Minibinder design against an Enterococcus helix-turn-helix protein

The target was a helix-turn-helix type 11 domain-containing protein from Enterococcus, possibly just one domain of it.

Target sequence: MNTRKKRVAKFIQANPTATNQEIAQELDINENSVKAYISQLKRDNFIKVKQDKVGRKIETLDEYEAENINSATAQKIEIKKEAYTKLLNRYMDDFDLTDDIDIHLKLGNSILRILDNL

Starting minibinder, 81 residues: NSSRRRRRRAYFADRYSYPFDKALKPLFDDDFKKDLLSRVEELIEEYEIYEKNSDDYDEEDEENFEKLKSLKEELKESLSQ

In silico complex, binder last:
Amino acid sequence: MNTRKKRVAKFIQANPTATNQEIAQELDINENSVKAYISQLKRDNFIKVKQDKVGRKIETLDEYEAENINSATAQKIEIKKEAYTKLLNRYMDDFDLTDDIDIHLKLGNSILRILDNL
Amino acid sequence: NSSRRRRRRAYFADRYSYPFDKALKPLFDDDFKKDLLSRVEELIEEYEIYEKNSDDYDEEDEENFEKLKSLKEELKESLSQ
């Protein structure tokens, strides 16, 4: 995390209702850069942005909440990879069912399609 | 339009690179990588025959052939670790 992004993160932790303009003015950082840093902090699960009728409130996520979100995303990716790996193994075994070049090329193309999706 | 065709080839080459060390290494042990490499080498030979002898060889086949060559090199690099 770069120095300006760290300064923004610390400031919004202390000032959760601060606007982008207030952050930019206080920290002497371009407002578009502040907007980008907040988007990056949200993407990386350091903050959660809530909006209501009064305005924006930024919540700093603790290490436990951020870890749970990332673990759920990692689990979904792992389940997808496991399913494609099982299909890949089946196609790898199917090469032994025949010596027909046309069938081997079709199996190879199917294997490439699976690997492209992993 | 040769420049349009060259841009399509570059796009496909980048798209079909397989970064085994980053995305797939945890999913595959060395025994599987060796089996896959053996099959990829056989497929490359069979694609060479198909390319020379078939009227049906098209742009999709060329893409798959290039993917196999790229995959071969990625597997060799992964196994040399």
């Amino acid at each position: 995390m770069n120095t300006r992004k760290k300064r923004v993160a610390k400031f919004i932790q202390a000032n959760p209702t601060a606007t982008n303009q207030e952050i930019a003015q206080e920290l002497d950082i371009n407002e578009n850069s502040v907007k980008a840093y907040i988007s990056q902090l949200k993407r990386d699960n350091f903050i959660k942005v809530k909006q209501d009728k009064v305005g924006r409130k930024i919540e700093t996520l603790d290490e436990y909440e951020a870890e749970n979100i990332n673990s759920a995303t990692a689990q979904k990716i792992e389940i997808k990879k496991e399913a494609y790996t099982k299909l890949l193994n089946r196609y790898m075994d199917d090469f032994d069912l025949t010596d027909d070049i046309d069938i081997h090329l079709k199996l190879g193309n199917s294997i490439l399609r699976i690997l492209d999706n992993l | 339009n040769s420049s349009r065709r060259r841009r399509r080839r570059a796009y496909f080459a980048d798209r079909y690179s397989y970064p085994f060390d980053k995305a797939l290494k945890p999913l595959f042990d060395d025994d599987f990588k060796k089996d896959l490499l053996s099959r990829v080498e056989e497929l490359i030979e069979e694609y060479e025959i198909y390319e020379k002898n078939s009227d049906d060889y098209d742009e999709e086949d060329e893409e798959n052939f290039e993917k196999l060559k790229s995959l071969k090199e990625e597997l060799k690099e992964s196994l040399s670790q």

The starting site lay on the target's C-terminal helices, where nonpolar Leu88, Met92, Phe95, Leu105, Leu112 and Leu115 sat among polar Asp96, His104 and Asn109. The binder covered it mainly with helices 3 and 4. All structures and outcomes here came from computational prediction and assessment of the interface, not from measurement. Each step applied replacements to the baseline, the best binder design up to that point.

Step 1. F28R, E46F, E60K and L68K were made together. Loop residue Phe28 had touched target Leu88, Glu46 had hydrogen-bonded to target His104, Leu68 had rested on target Leu112, and Glu60 had no lasting contact. The modelled interface deteriorated sharply, and the binder could not be placed reliably. Putting charges against two target leucines was a plausible cause.

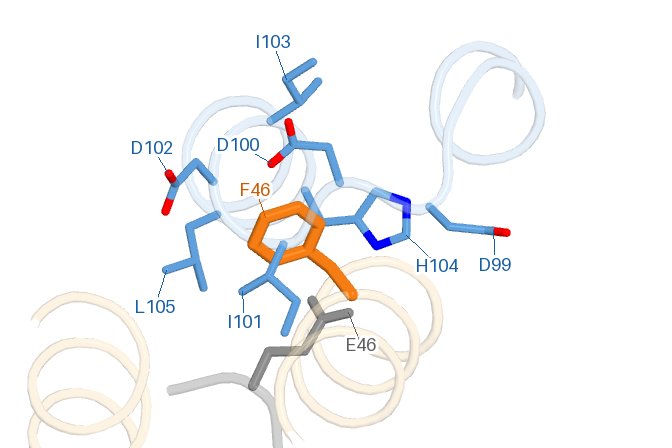
E46F overlaid on the earlier pose near target Ile101 and His104, with the old side chain gray, the new one orange and target residues blue. Only one of the repeated predictions is pictured each time, with dashes for its possible hydrogen bonds; some don't hold up in repeat predictions, and the text doesn't count them.

Step 2. Y18H, A23V, L36A and E46K came next. Tyr18, in a loop, had touched target Leu115, and Ala23 in helix 2 had grazed target Lys81. In helix 3, Leu36 had met target Met92, and Glu46 target Ile101 and His104. Predicted affinity was far lower, with no dependable pose. Shortening Leu36 may have left a gap in the nonpolar packing.

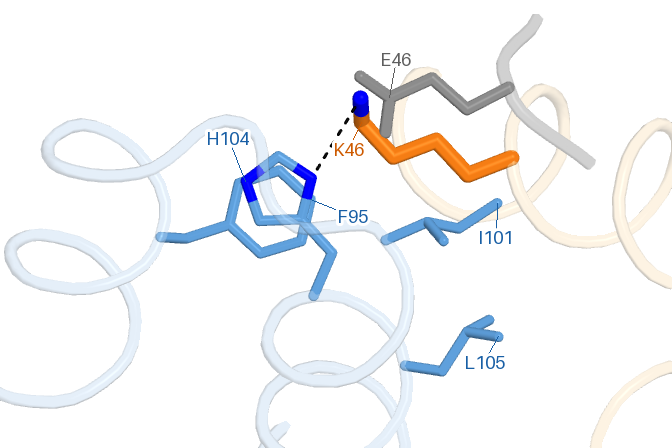
E46K beside target Phe95, Ile101, His104 and Leu105.

Step 3. F32Q and L71K replaced a helix 3 ring lying on target Leu88 and Met92 and a helix 4 leucine lying on target Leu115. Computed binding went down, and the binder's position became uncertain. Both new side chains were more polar, which probably suited these greasy patches less well.

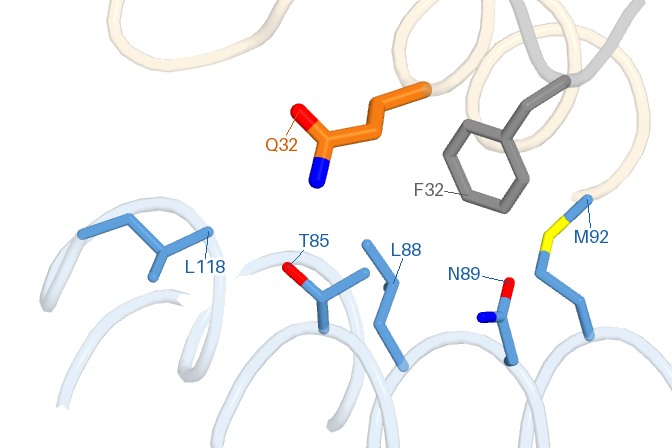
F32Q overlaid on the earlier pose near target Leu88, Asn89 and Met92.

Step 4. A23S added a hydroxyl near target Lys81, and L36I changed the branching of the side chain against target Met92. The pair was predicted to impair binding severely. No trustworthy pose emerged, so contacts could not explain why such modest replacements cost so much. Position 36 may have needed the particular shape of leucine.

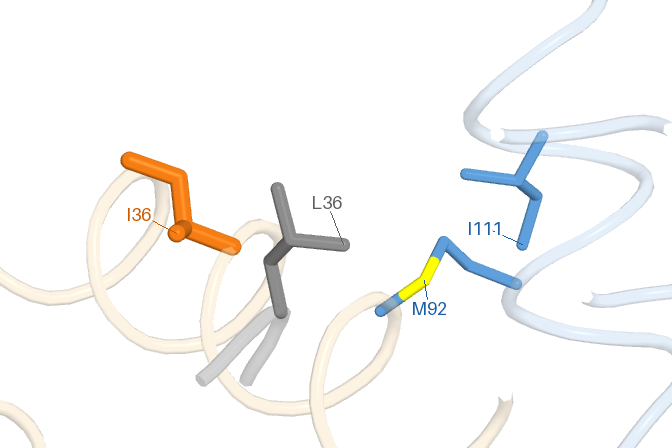
L36I overlaid on the earlier pose beside target Met92 and Ile111.

Step 5. R39Y and E46T altered helix 3. Arg39 had lain across target Met92 and Phe95 and formed a salt bridge with target Asp96, while Glu46 had bonded to target His104. The variant was expected to be a weaker binder, and its placement was unresolved. Tyrosine may have fitted poorly, or threonine may have weakened the helix.

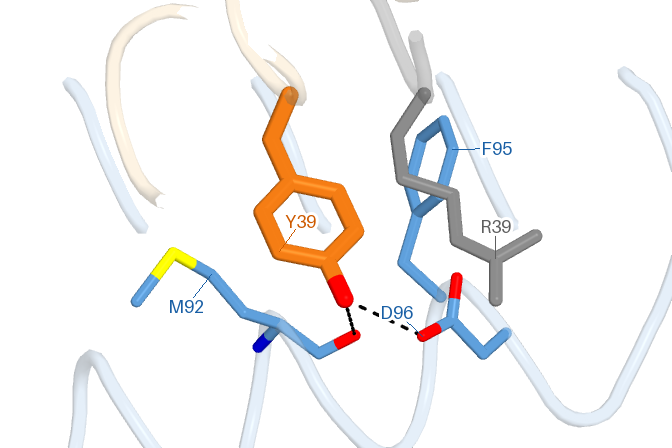
R39Y with target Met92, Phe95 and Asp96.

Step 6. R39V replaced the same arginine, and Y47H replaced a helix 3 tyrosine that had touched target Leu105 and hydrogen-bonded to target Asn109. The modelled interface improved, and this became the baseline. In a shifted pose, Val39 still met target Met92 and Phe95, His47 still met target Leu105, and binder Glu42 reached target Phe95. The old salt bridge and hydrogen bond were both gone, suggesting that a compact fit mattered more than either.

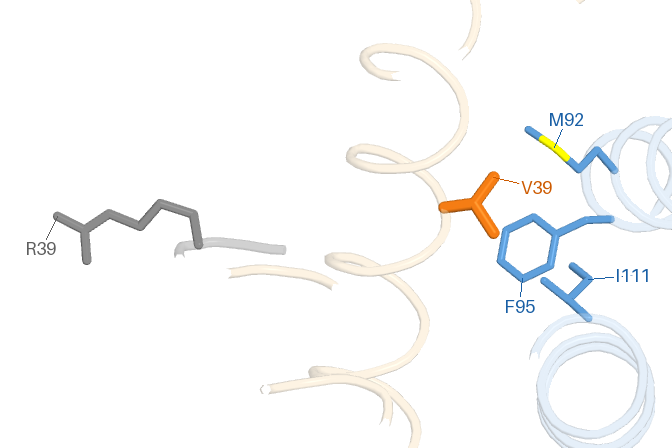
R39V among target Met92, Phe95 and Ile111, with the old binder overlaid on the new pose.

Step 7. V39E, E46K, H47F and Y50R ran along helix 3. Val39 had covered target Met92 and Phe95, Glu46 had met target Ile101 and His104, and His47 and Tyr50 had shared target Leu105. Computed binding fell steeply, leaving no credible pose. A carboxylate facing methionine and phenylalanine was a likely contributor, since it would shed water without gaining a partner.

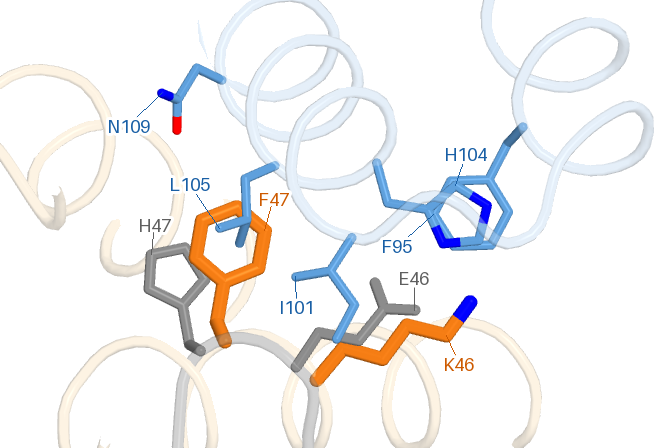
E46K and H47F overlaid on the earlier pose near target His104, Leu105 and Asn109.

Step 8. A23K was paired with K67R. Ala23 had no steady partner in this baseline, whereas Lys67 in helix 4 had touched target Leu112 and formed a salt bridge with target Asp116. Predicted affinity was higher, and both replacements were kept. The pose moved, and Lys23 lay against target Leu118 and hydrogen-bonded to its backbone. Arg67 repeated the old contacts, so the longer reach at position 23 was a plausible but unproven explanation.

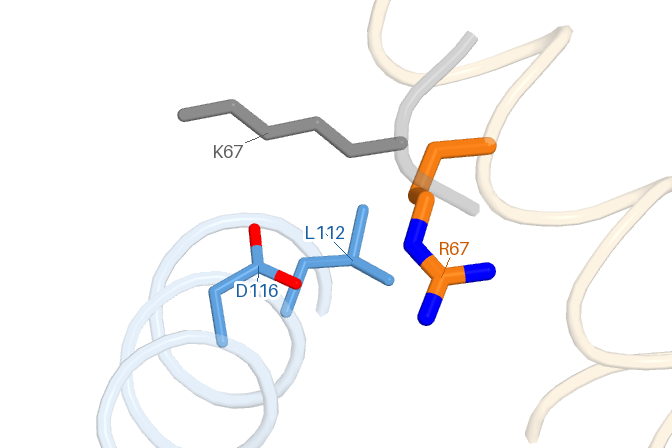
K67R next to target Leu112 and Asp116.

Step 9. E46A removed the group bonded to target His104, and Y50K removed a ring from target Leu105. Computed binding was about the same, and the baseline stood. After a shift, both new residues touched target Leu105, while binder Leu71 left target Leu115. The Glu46 hydrogen bond therefore seemed dispensable, at least in this pairing.

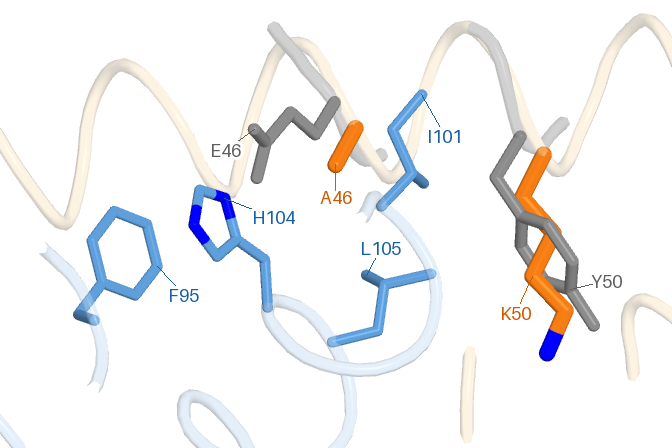
E46A and Y50K facing target Ile101, His104 and Leu105.

Step 10. F32V and D35N changed helix 3, where Phe32 had covered target Leu88 and Met92 and Asp35 had only brushed the latter. Predicted affinity hardly changed, and neither was kept. With the binder repositioned, Val32 skimmed target Leu88, Asn89 and Met92, while Asn35 settled onto that methionine, perhaps offsetting the lost ring.

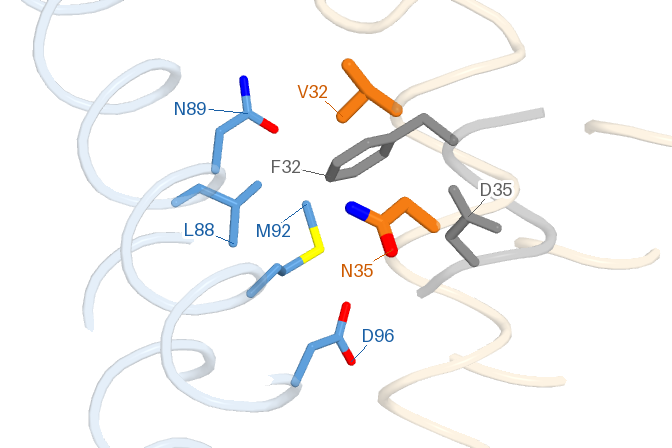
F32V and D35N near target Leu88, Asn89, Met92 and Asp96.

Step 11. F20M, P26L and L27F in helix 2 were combined with L71R in helix 4. Phe20 and Pro26 had lacked stable contacts, Leu27 had touched target Lys81 and Leu118, and Leu71 target Leu115. The variant was expected to be a stronger binder and became the baseline. Met20 met target Leu118, Leu26 met target Tyr64, and Phe27 spanned target Tyr64, Lys80, Lys81 and Leu118. Arg71 kept target Leu115 and added a salt bridge to target Asp116. The pose also shifted, bringing Arg8 and Tyr11 of binder helix 1 onto target Phe46, with Tyr11 also reaching target Lys5. Broader packing and the new charge pair may both have helped.

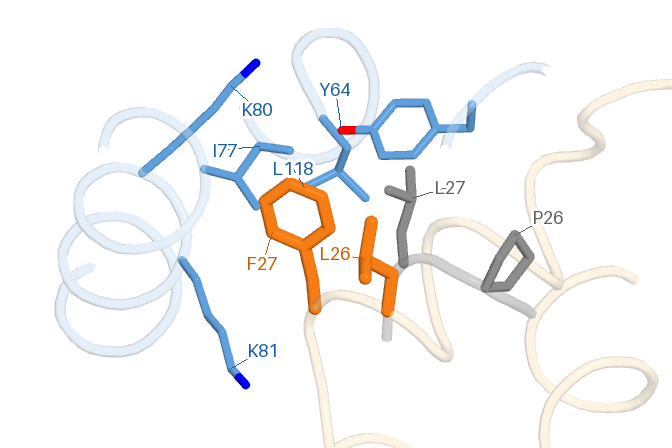
L27F and P26L near target Tyr64, Lys80, Lys81 and Leu118, with the old binder overlaid on the new pose.

Step 12. Y18R and L43Q followed. Tyr18 had by then moved against target Asp62, Glu63 and Tyr64, and Leu43 in helix 3 had sat on target Phe95, His104 and Gly108. The modelled interface deteriorated greatly, with no reliable placement. Glycine leaves a hollow on a helix surface, which leucine probably filled better than a polar amide could.

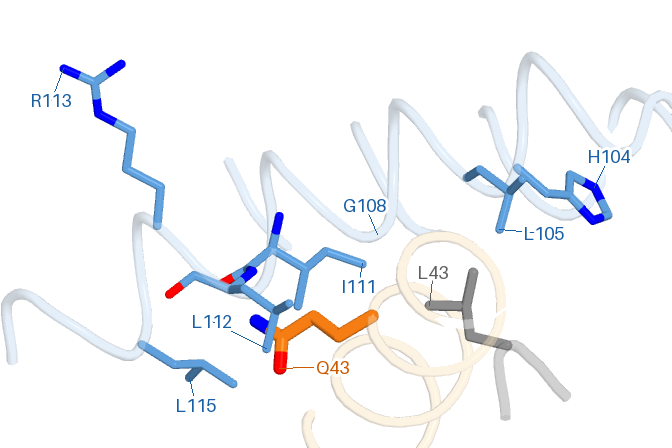
L43Q overlaid on the earlier pose near target His104, Leu105 and Gly108.

Step 13. The replacements were K23R, L26N, F28Y and L43M. Lys23 and Leu26 had shared target Tyr64, Phe28 had touched target Leu88 and Leu118, and Leu43 had occupied the hollow at target Gly108. Predicted affinity was much lower, and the pose was indeterminate. Added polarity at positions 26 and 28, or a more flexible chain at 43, could have disturbed the packing.

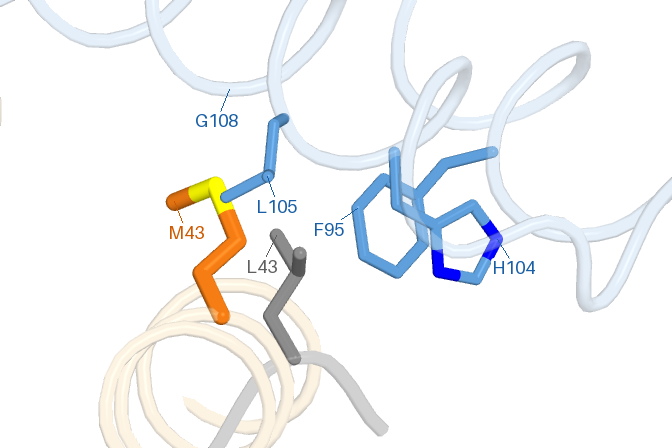
L43M with target Phe95, His104, Leu105 and Gly108.

Step 14. Y11S, K23R, D35I and L36E spanned three helices. Tyr11 had touched target Lys5, Lys6 and Phe46, and Lys23 target Tyr64 and Leu118. Asp35 and Leu36 had shared target Met92, with Leu36 also on target Leu115. The set was predicted to impair binding heavily and gave no convincing pose. A charge at nonpolar position 36 and the loss of the Tyr11 ring were both reasonable suspects.

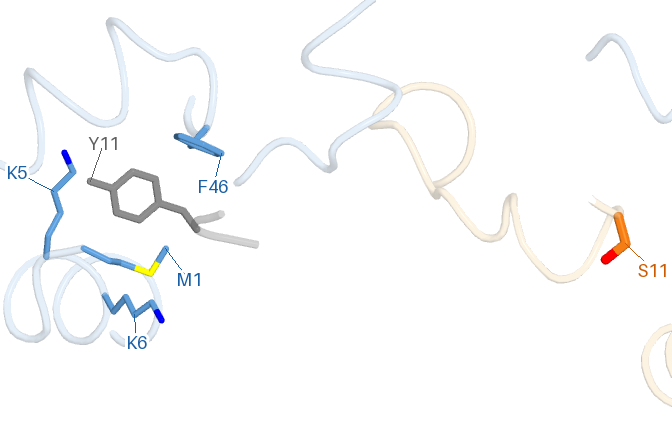
Y11S overlaid on the earlier pose beside target Lys5, Lys6 and Phe46.

Step 15. F32I took a ring away from target Thr85, Leu88, Asn89 and Met92, and L68F introduced one where leucine had met target Leu112. Computed binding stayed roughly level, so the baseline was retained. Ile32 kept only target Thr85, while Phe68 covered target Gly108 and Leu112. In the shifted pose, binder Phe28 gained target Tyr84 and binder Leu36 gained target Ile111, but binder Arg8 and Tyr11 left target Phe46. Gains and losses apparently cancelled.

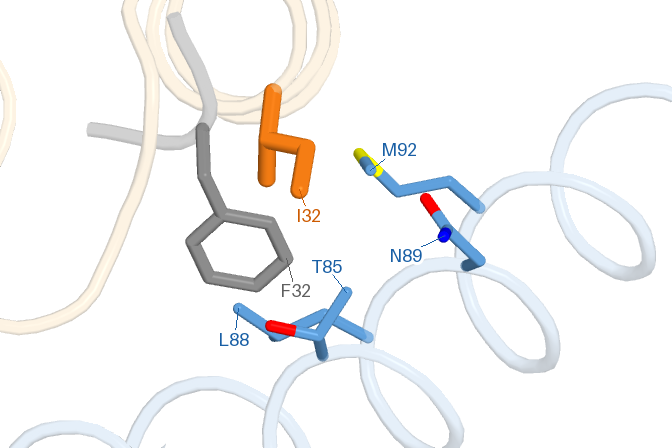
F32I beside target Thr85, Leu88, Asn89 and Met92.

Step 16. K23Q and F27I changed two helix 2 residues that had both touched target Tyr64 and Leu118, with Phe27 also on target Lys80 and Lys81. Computed binding went down. Gln23 held target Leu118 and Ile27 held target Lys81 and Leu118, but neither reached the tyrosine. The binder shifted, and its Arg8 and Tyr11 lost target Phe46. The shorter side chains probably could not bridge this patch.

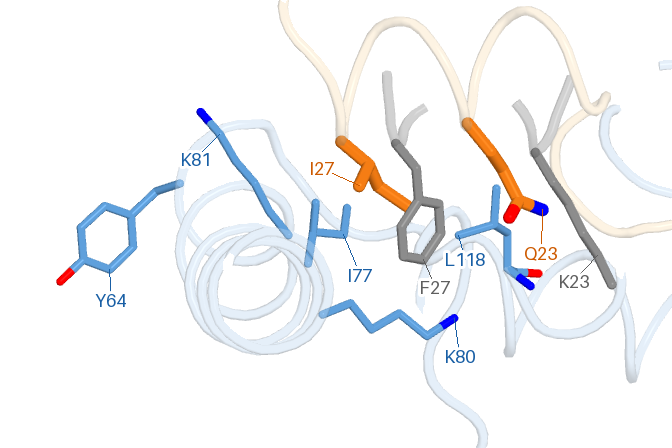
F27I and K23Q near target Tyr64, Lys80, Lys81 and Leu118.

Step 17. Y18V shortened the loop residue lying along target Asp62, Glu63 and Tyr64, and E46Q neutralized the partner of target His104. Predicted affinity was essentially unchanged, and the pair was not carried forward. Val18 kept only target Tyr64, and some helix 1 contacts lapsed. Gln46 preserved both the packing and the hydrogen bond, suggesting that a negative charge was unnecessary there.

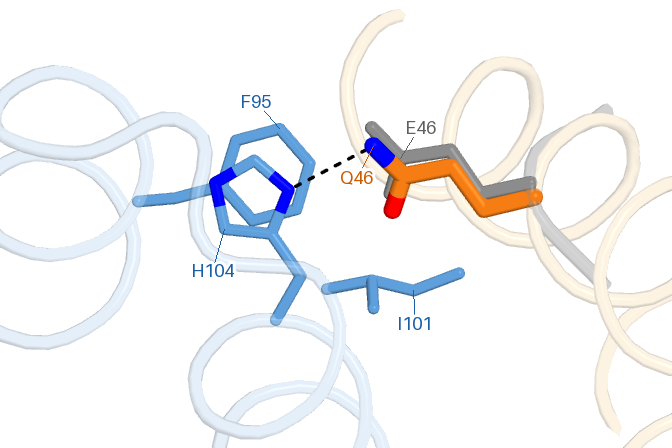
E46Q near target Phe95, Ile101 and His104, with the old binder overlaid on the new pose.

Step 18. A10L enlarged a helix 1 residue that had grazed target Met1 and Lys6, and V39F enlarged the valine on target Met92 and Phe95. The variant was expected to be a far weaker binder. It adopted a different pose, with Leu10 making no persistent contact and Phe39 against target Phe95, Gly108, Ile111 and Leu112. The ring may have been too bulky for the valine's place and pushed helix 3 out of register.

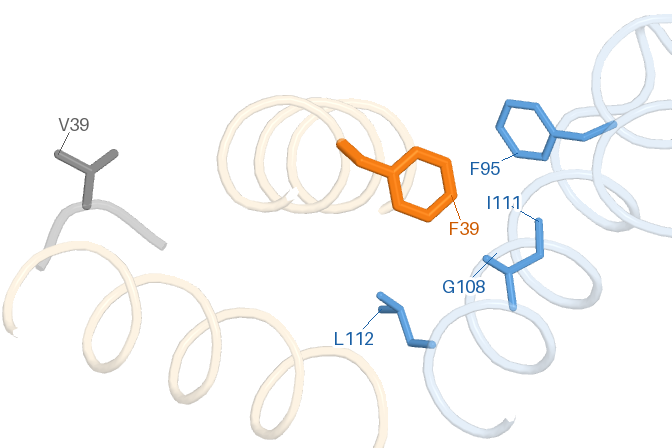
V39F among target Phe95, Gly108, Ile111 and Leu112, with the old binder overlaid on the new pose.

The best design came from step 11 and carried F20M, A23K, P26L, L27F, R39V, Y47H, K67R and L71R. Its interface was modelled with confidence, and its predicted affinity was far higher than that of the start.

Final sequence: NSSRRRRRRAYFADRYSYPMDKKLKLFFDDDFKKDLLSVVEELIEEHEIYEKNSDDYDEEDEENFERLKSRKEELKESLSQ

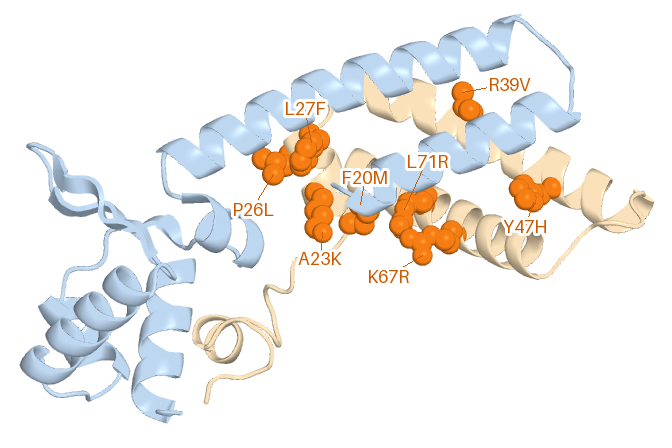
The whole final complex, with the target pale blue, the binder pale orange and side chains that differ from the start as orange spheres.

Because replacements always came in groups, preferences at single positions remained inferences. The predictions favored a nonpolar binder core: Phe28 on target Leu88 and Leu118, Leu36 on target Met92 and Leu115, compact Val39 on target Met92 and Phe95, and Leu43 over target Gly108. Around it, they favored long or bulky helix 2 side chains (Met20, Lys23, Leu26 and Phe27) covering target Tyr64 and Leu118. They also favored arginines at binder positions 67 and 71, which lay on target leucines while pairing with target Asp116.

In the combinations tried, the binder tolerated valine at 18, valine or isoleucine at 32, alanine or glutamine at 46, lysine at 50 and phenylalanine at 68. The predictions argued against polar or charged side chains in the core, aromatic rings at 39, and shortening 23 and 27 together. Even conservative replacements of binder Phe28, Leu36 or Leu43 appeared only in variants with much lower computed binding, so those residues were best left alone.